Designing a nanobody against the toxin YoeB

The nanobody studied here covers a patch of the bacterial toxin YoeB formed by an N-terminal strand, the helices that follow it and strands nearer the C terminus. This surface mixes hydrophobic side chains with polar ones, including several lysines. All structures and outcomes below are computed, so even plausible effects on binding remain unmeasured predictions.

Target sequence: MINKIFTSPEVNKYLEKHNLIQYFKKSVQKLKNEQNTGLDFKKREPKSLNIWSFRITKKYRAWCKRENDILKIYLIDDHQ

Starting nanobody: EVQLVESGGGLVQAGGSLRLSCAASGFINNFDNMYWYRQAPGKEREWVAAILVYDIINYADSVKGRFTISRDNSKNTVYLQMNSLKPEDTAVYYCNVEYMDSSGKVYSYWGQGTQVTVSS

Here is the predicted structure of the unmutated complex.
């Protein structure tokens, strides 16, 4: 279960610039409620790097580090 | 340097209301997460409410429906509206704020606390 979320300054700027804030909020709320359907929330290979990702929209994905119930989001990108 | 100042505490009769504020100064960015905690005499500090990034809100079961957390990012201030107060809400209330920088380092800052006393 995810109880805390952090967004880096760069992530905040990206979300604002691309009008993603409401979509991001919805995805985070789903994570907190363990309603992960459609989010593709998973730990990426190699697992030693502690890289996790989840979808914000069909186009955009959040990348994060996980420490127990804490997600530290460091990057948003598009699939392009 | 970051300084947090809580206000709004005091003495109130059971069933009454109080509004706590916690204003941060000396910080130019918005905080990621803001919290209220409380500590009654002889007890451990306990979490009360959280307002996370983009106003994702959670409450402890003991205060759900009676307390409302909110914030104003333009003032770096977090609020706790406390309604239907009970004697068991008596405690020192602390605000706590957290920020993550570009390197992933988390900074945490605490206020000095404000006393809330609810008489029967």
């Amino acid at each position: 279960m995810i109880n805390k979320i952090f967004t880096s300054p760069e992530v905040n700027k990206y979300l604002e610039k691309h009008n993603l804030i409401q979509y991001f909020k919805k995805s985070v709320q789903k994570l907190k409620n363990e309603q992960n359907t459609g989010l593709d929330f998973k730990k990426r290979e190699p697992k030693s790097l502690n890289i996790w990702s989840f979808r914000i929209t069909k186009k955009y994905r959040a990348w994060c580090k996980r420490e127990n119930d804490i997600l530290k989001i460091y990057l948003i990108d598009d699939h392009q | 340097e970051v300084q947090l100042v809580e206000s709004g505490g005091g003495l109130v009769q059971a069933g009454g209301s109080l509004r706590l504020s916690c204003a941060a100064s000396g910080f130019i960015n918005n905080f990621d997460n803001m919290y209220w905690y409380r500590q009654a005499p002889g007890k451990e500090r306990e979490w009360v409410a959280a307002i996370l990034v983009y106003d994702i809100i959670n409450y402890a079961d003991s205060v759900k429906g009676r307390f409302t957390i909110s914030r104003d990012n333009s003032k770096n201030t977090v609020y706790l509206q406390m309604n239907s107060l009970k004697p068991e809400d008596t405690a020192v209330y602390y605000c706590n704020v957290e920020y993550m920088d570009s390197s992933g380092k988390v900074y945490s800052y605490w206020g000095q606390g404000t006393q809330v006393t609810v008489s029967s």

Numbering runs sequentially along each chain and follows no antibody scheme. Residues belong to the nanobody unless marked as the target's. Each round modifies the reference, the best design so far, and is compared with it.

Round 1. Problem: What happens when Y54S replaces a CDR2 tyrosine with serine? Solution: The variant is predicted to bind better and becomes the reference. Tyrosine hydrogen-bonds to target N12 and, through its backbone, target K25, and rests against target L15, I21 and F24. Serine only grazes this patch. Meanwhile F31 gains contact with target N12 and E16, and D32 leaves target F6. That rearrangement may compensate, but the contacts do not clearly explain the gain.

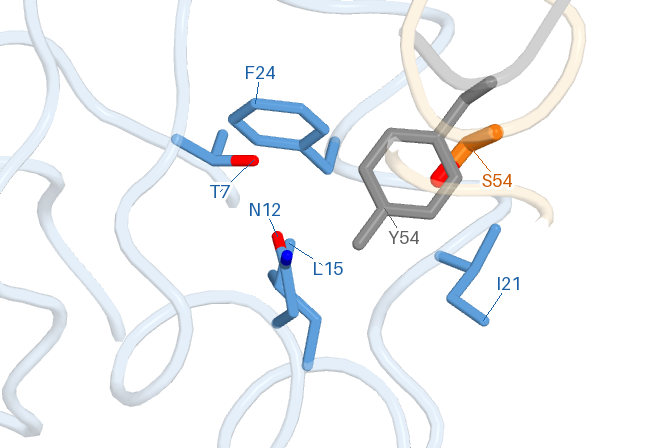
Y54S near target N12, L15, I21 and F24, with the old side chain gray, the new one orange and target residues blue. Only one of the repeated predictions is pictured each time, with dashes for its possible hydrogen bonds; a bond that most other predictions lack is treated as absent in the text.

Round 2. Problem: How does a long, positive side chain fare at the same position, in S54R? Solution: It comes out far behind in the prediction, so serine stays. Arginine hydrogen-bonds to target N12 and lies against target I21 and F24, and D32 and V53 gain contacts, while F31 loses target N12 and E16. Placing a charge in a hydrophobic patch near target K25 may cost more than the new contacts return.

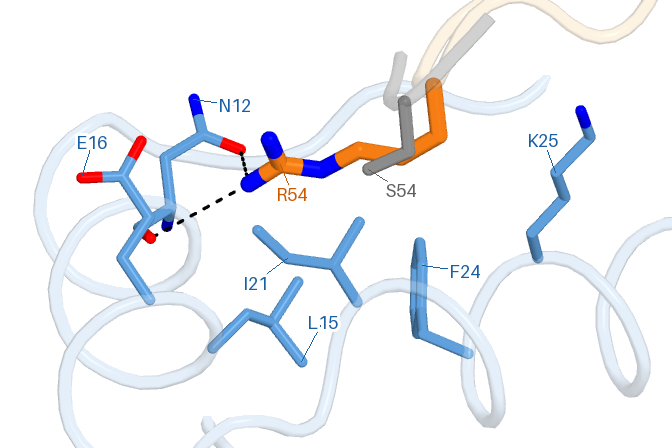
S54R beside target N12, I21, F24 and K25.

Round 3. Problem: What follows from pairing V53N in CDR2 with M100V in CDR3? Solution: The modelled interaction gets much weaker, and the pair is dropped. In the reference, V53 touches target F24, and M100 stretches across target F6, T7, S8 and K72. The variant cannot be placed reliably. Lost hydrophobic packing is a plausible cause, but neither substitution can be blamed alone.

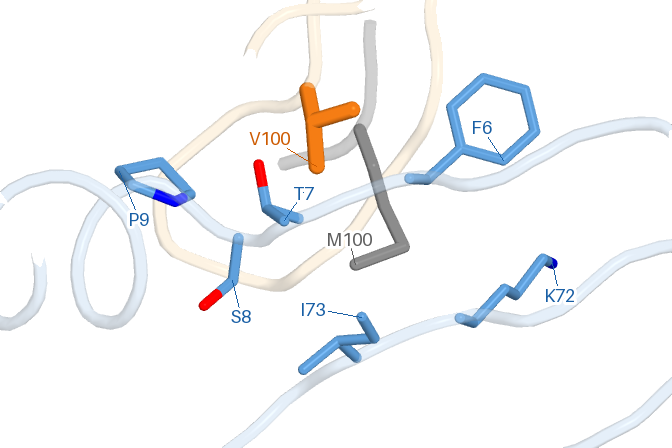
M100V overlaid on the earlier pose, with target F6, T7, S8 and K72.

Round 4. Problem: Does adding a hydroxyl in CDR1, through F31Y, matter? Solution: Predicted binding is about the same, and the reference stands. Both rings lie against target N12 and E16. Tyrosine adds a hydrogen bond to the latter, which perhaps only replaces bonds to water.

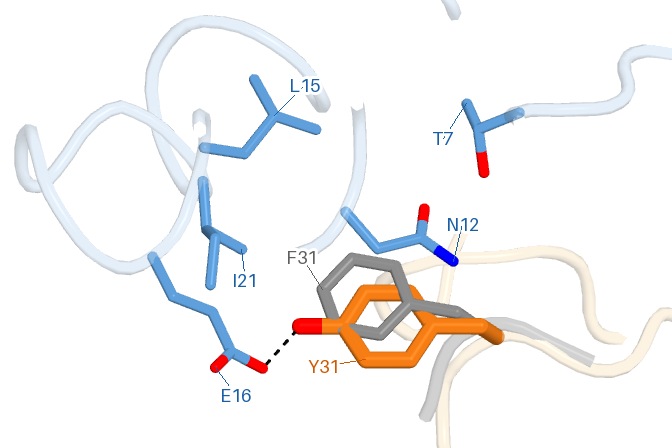
F31Y next to target N12 and E16.

Round 5. Problem: What do V53D and M100T do together? Solution: They are predicted to be very damaging and are discarded. No dependable binding geometry emerges. Aspartate puts a charge where valine meets target F24, and threonine lacks methionine's reach along target F6 to S8. Either could be responsible.

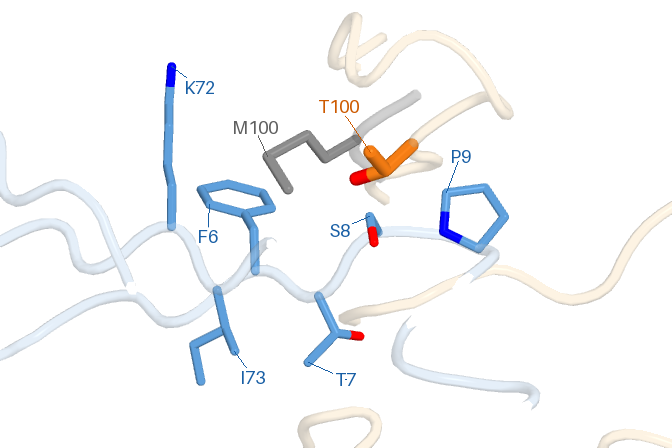
M100T superimposed on the earlier pose, with target F6, T7, S8 and K72.

Round 6. Problem: How does CDR1 respond to the smaller residues of F31G and N33S? Solution: The pair is predicted to be tolerated, without displacing the reference. F31's packing against target N12 and E16 gives way to faint contact with target T7 and N12. Serine only brushes target I5, losing asparagine's hydrogen bond to its backbone. Neither original contact seems essential, though the substitutions could offset each other.

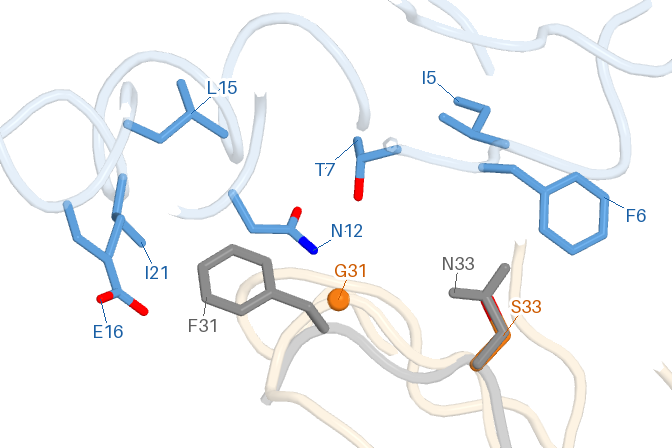
F31G and N33S with target I5, T7, N12 and E16.

Round 7. Problem: What is the effect of two hydrophobic substitutions, N33F in CDR1 and S102V in CDR3? Solution: The variant is predicted to bind far worse and is set aside. Its placement is uncertain, but neither new side chain can reproduce the old hydrogen bonds, from N33 to the backbone of target I5 and from S102 to target E10. The ring may also crowd the strand.

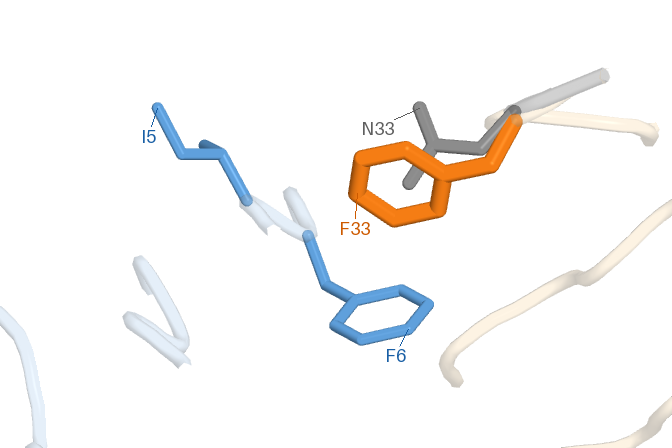
N33F laid onto the earlier pose, beside target I5 and F6.

Round 8. Problem: What if F31M exchanges the ring for a flexible chain? Solution: The prediction is essentially level, and F31 stays. Methionine keeps contact with target N12 and trades target E16 for target I21 and F24, apparently an even exchange.

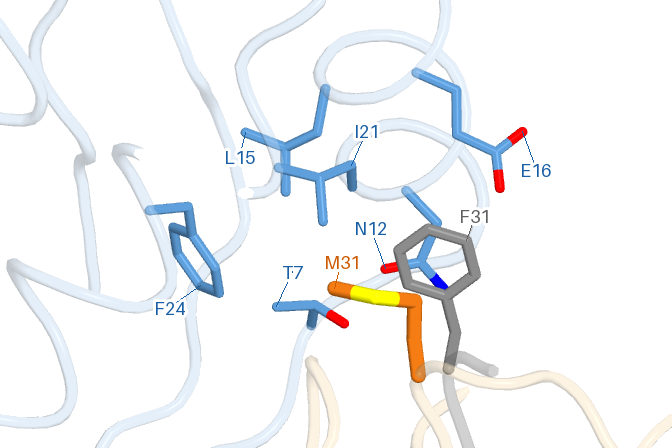
F31M among target N12, E16, I21 and F24.

Round 9. Problem: E98D shortens a CDR3 side chain while keeping its charge, so what results? Solution: The modelled interaction becomes far weaker, and glutamate is retained. E98 forms a salt bridge with target K4 and leans on target F6, whereas the variant has no trustworthy pose. Aspartate, one methylene shorter, may be unable to make both contacts.

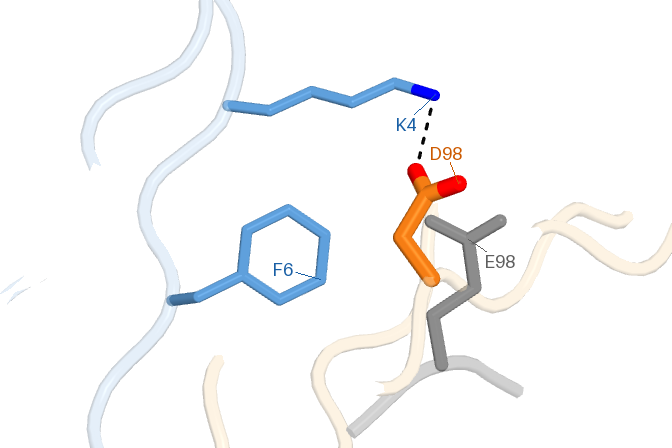
E98D with target K4 and F6.

Round 10. Problem: How does a negative charge in CDR1, from F31D, affect the design? Solution: It is predicted to be tolerated, leaving the reference unchanged. Aspartate still touches target N12 but no longer target E16. With such different side chains performing alike, position 31 probably contributes little.

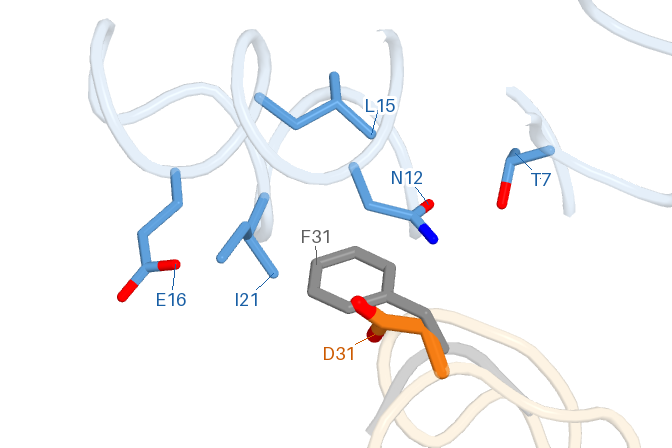
F31D near target N12 and E16.

Round 11. Problem: What comes of two aromatic substitutions, N33F in CDR1 and L52W in CDR2? Solution: The pair falls far behind in the prediction and is not kept. In the reference, N33 bonds to the backbone of target I5 and L52 rests against target K32, while the variant's contacts cannot be established. Both variants containing F33 fare badly, which suggests crowding, although that substitution is never tested alone.

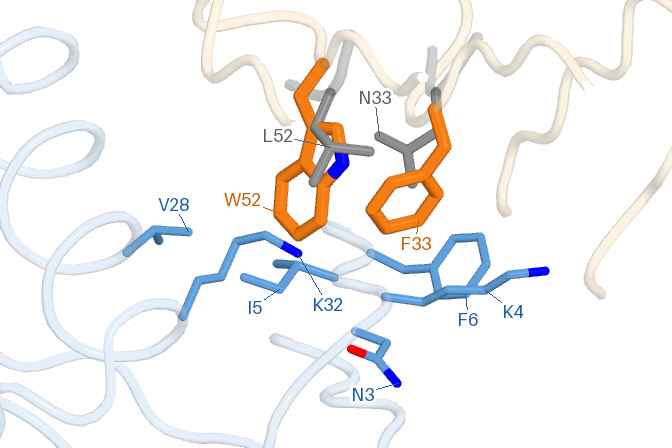
L52W and N33F overlaid on the earlier pose, with target I5, F6, V28 and K32.

Round 12. Problem: Does lengthening a CDR3 acid, with D101E, change anything? Solution: The modelled interaction hardly changes, and D101 remains. Aspartate skims target S8 and P9, and glutamate only the latter, consistent with a peripheral position.

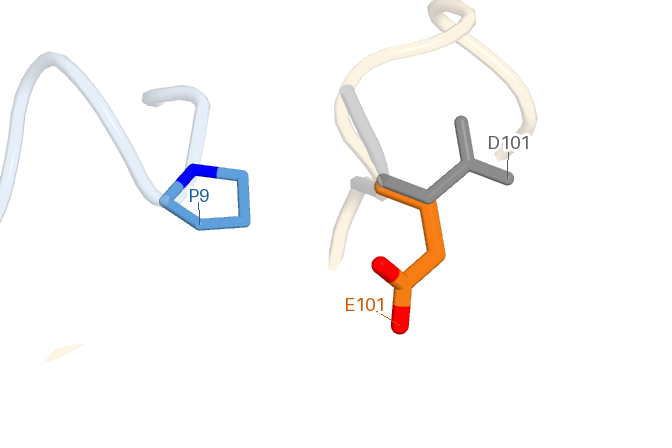
D101E beside target P9.

Round 13. Problem: What does the nonpolar substitution E98I do in CDR3? Solution: It is predicted to be highly damaging and is rejected. No reliable pose is found, and isoleucine cannot replace the salt bridge to target K4. Together with E98D, this suggests that the position needs both charge and length.

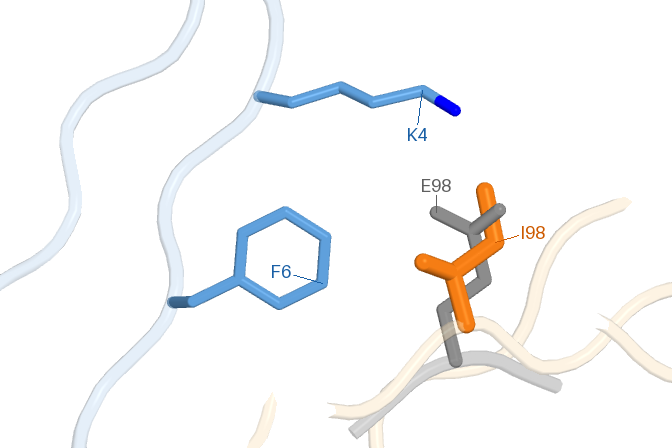
E98I placed on the earlier pose, with target K4 and F6.

Round 14. Problem: How does M100S, a small polar residue in CDR3, perform alone? Solution: It comes out about even in the prediction, and methionine stays. The nanobody sits differently, however. Instead of covering target F6, T7, S8 and K72, residue 100 meets target K13 through packing and a backbone hydrogen bond. The tie therefore does not show that methionine is dispensable in the original pose.

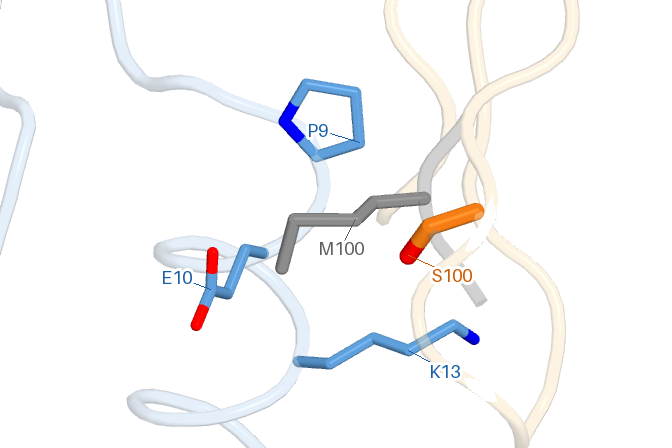
M100S with the old binder laid onto the new pose, near target P9, E10 and K13.

Round 15. Problem: What happens when S54Y restores the CDR2 tyrosine and G104E adds an acid to CDR3? Solution: The pair comes out ahead in the prediction and becomes the reference. Y54 recovers its hydrogen bonds and its packing against target L15, I21 and F24, while F31 loses target E16. E104 keeps glycine's backbone hydrogen bond to target K72 and adds packing and a salt bridge with target K65. This design differs from the already surpassed start only by G104E, so that substitution appears beneficial, probably through charge pairing.

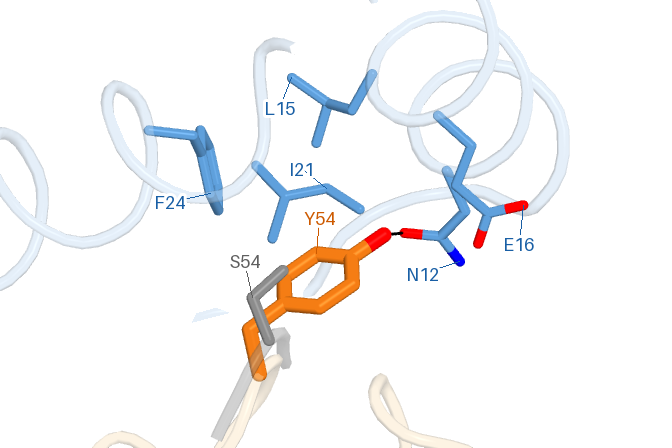
S54Y among target N12, L15, I21 and F24.

Round 16. Problem: What does an extra methylene in CDR2, from D55E, bring? Solution: Predicted binding is much the same, so the reference holds. Both acids make only glancing contact with target K25, and the added length creates no salt bridge.

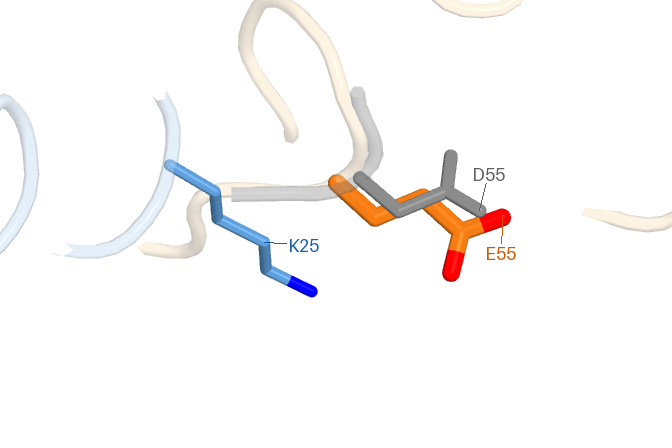
D55E next to target K25.

Round 17. Problem: How does L52E, turning a hydrophobic CDR2 residue into an acid, fare? Solution: It is predicted to be advantageous and is carried forward. Leucine simply lies against target K32, whereas glutamate forms a salt bridge with it and hydrogen-bonds to the backbone of target I5, which plausibly explains the gain. Elsewhere N58 bonds to target Q29, E104 reaches target Y74, and Y54 takes over from F31 in packing against target N12.

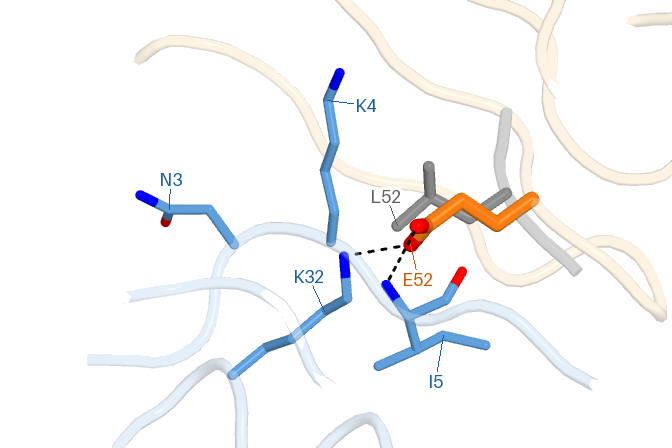
L52E with target N3, K4, I5 and K32.

The best design overall differs from the start by L52E and G104E, and is predicted to bind far better.

Final nanobody: EVQLVESGGGLVQAGGSLRLSCAASGFINNFDNMYWYRQAPGKEREWVAAIEVYDIINYADSVKGRFTISRDNSKNTVYLQMNSLKPEDTAVYYCNVEYMDSSEKVYSYWGQGTQVTVSS

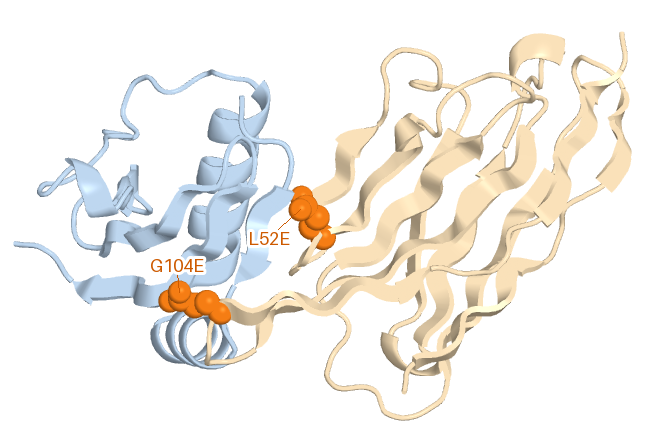
The final complex, with the target pale blue, the binder pale orange and the L52E and G104E side chains as orange spheres.

Against this target, the predictions favor glutamates that reach its lysines: E98 for target K4, E52 for target K32 and E104 for target K65. Hydrophobic packing accompanies these pairs, with M100 and V106 over target F6, I56 against target K25 and V28, and Y54 against target L15, I21 and F24, although serine also serves at 54. Polar N33, N58 and S102 add hydrogen bonds, while the substitutions tried at 31, 55 and 101 make little difference. The predictions disfavor shortening or neutralizing E98 and placing arginine at 54. On the less certain evidence of paired substitutions, they also disfavor a bulky ring at 33, and polar residues at 53 combined with short, branched ones at 100.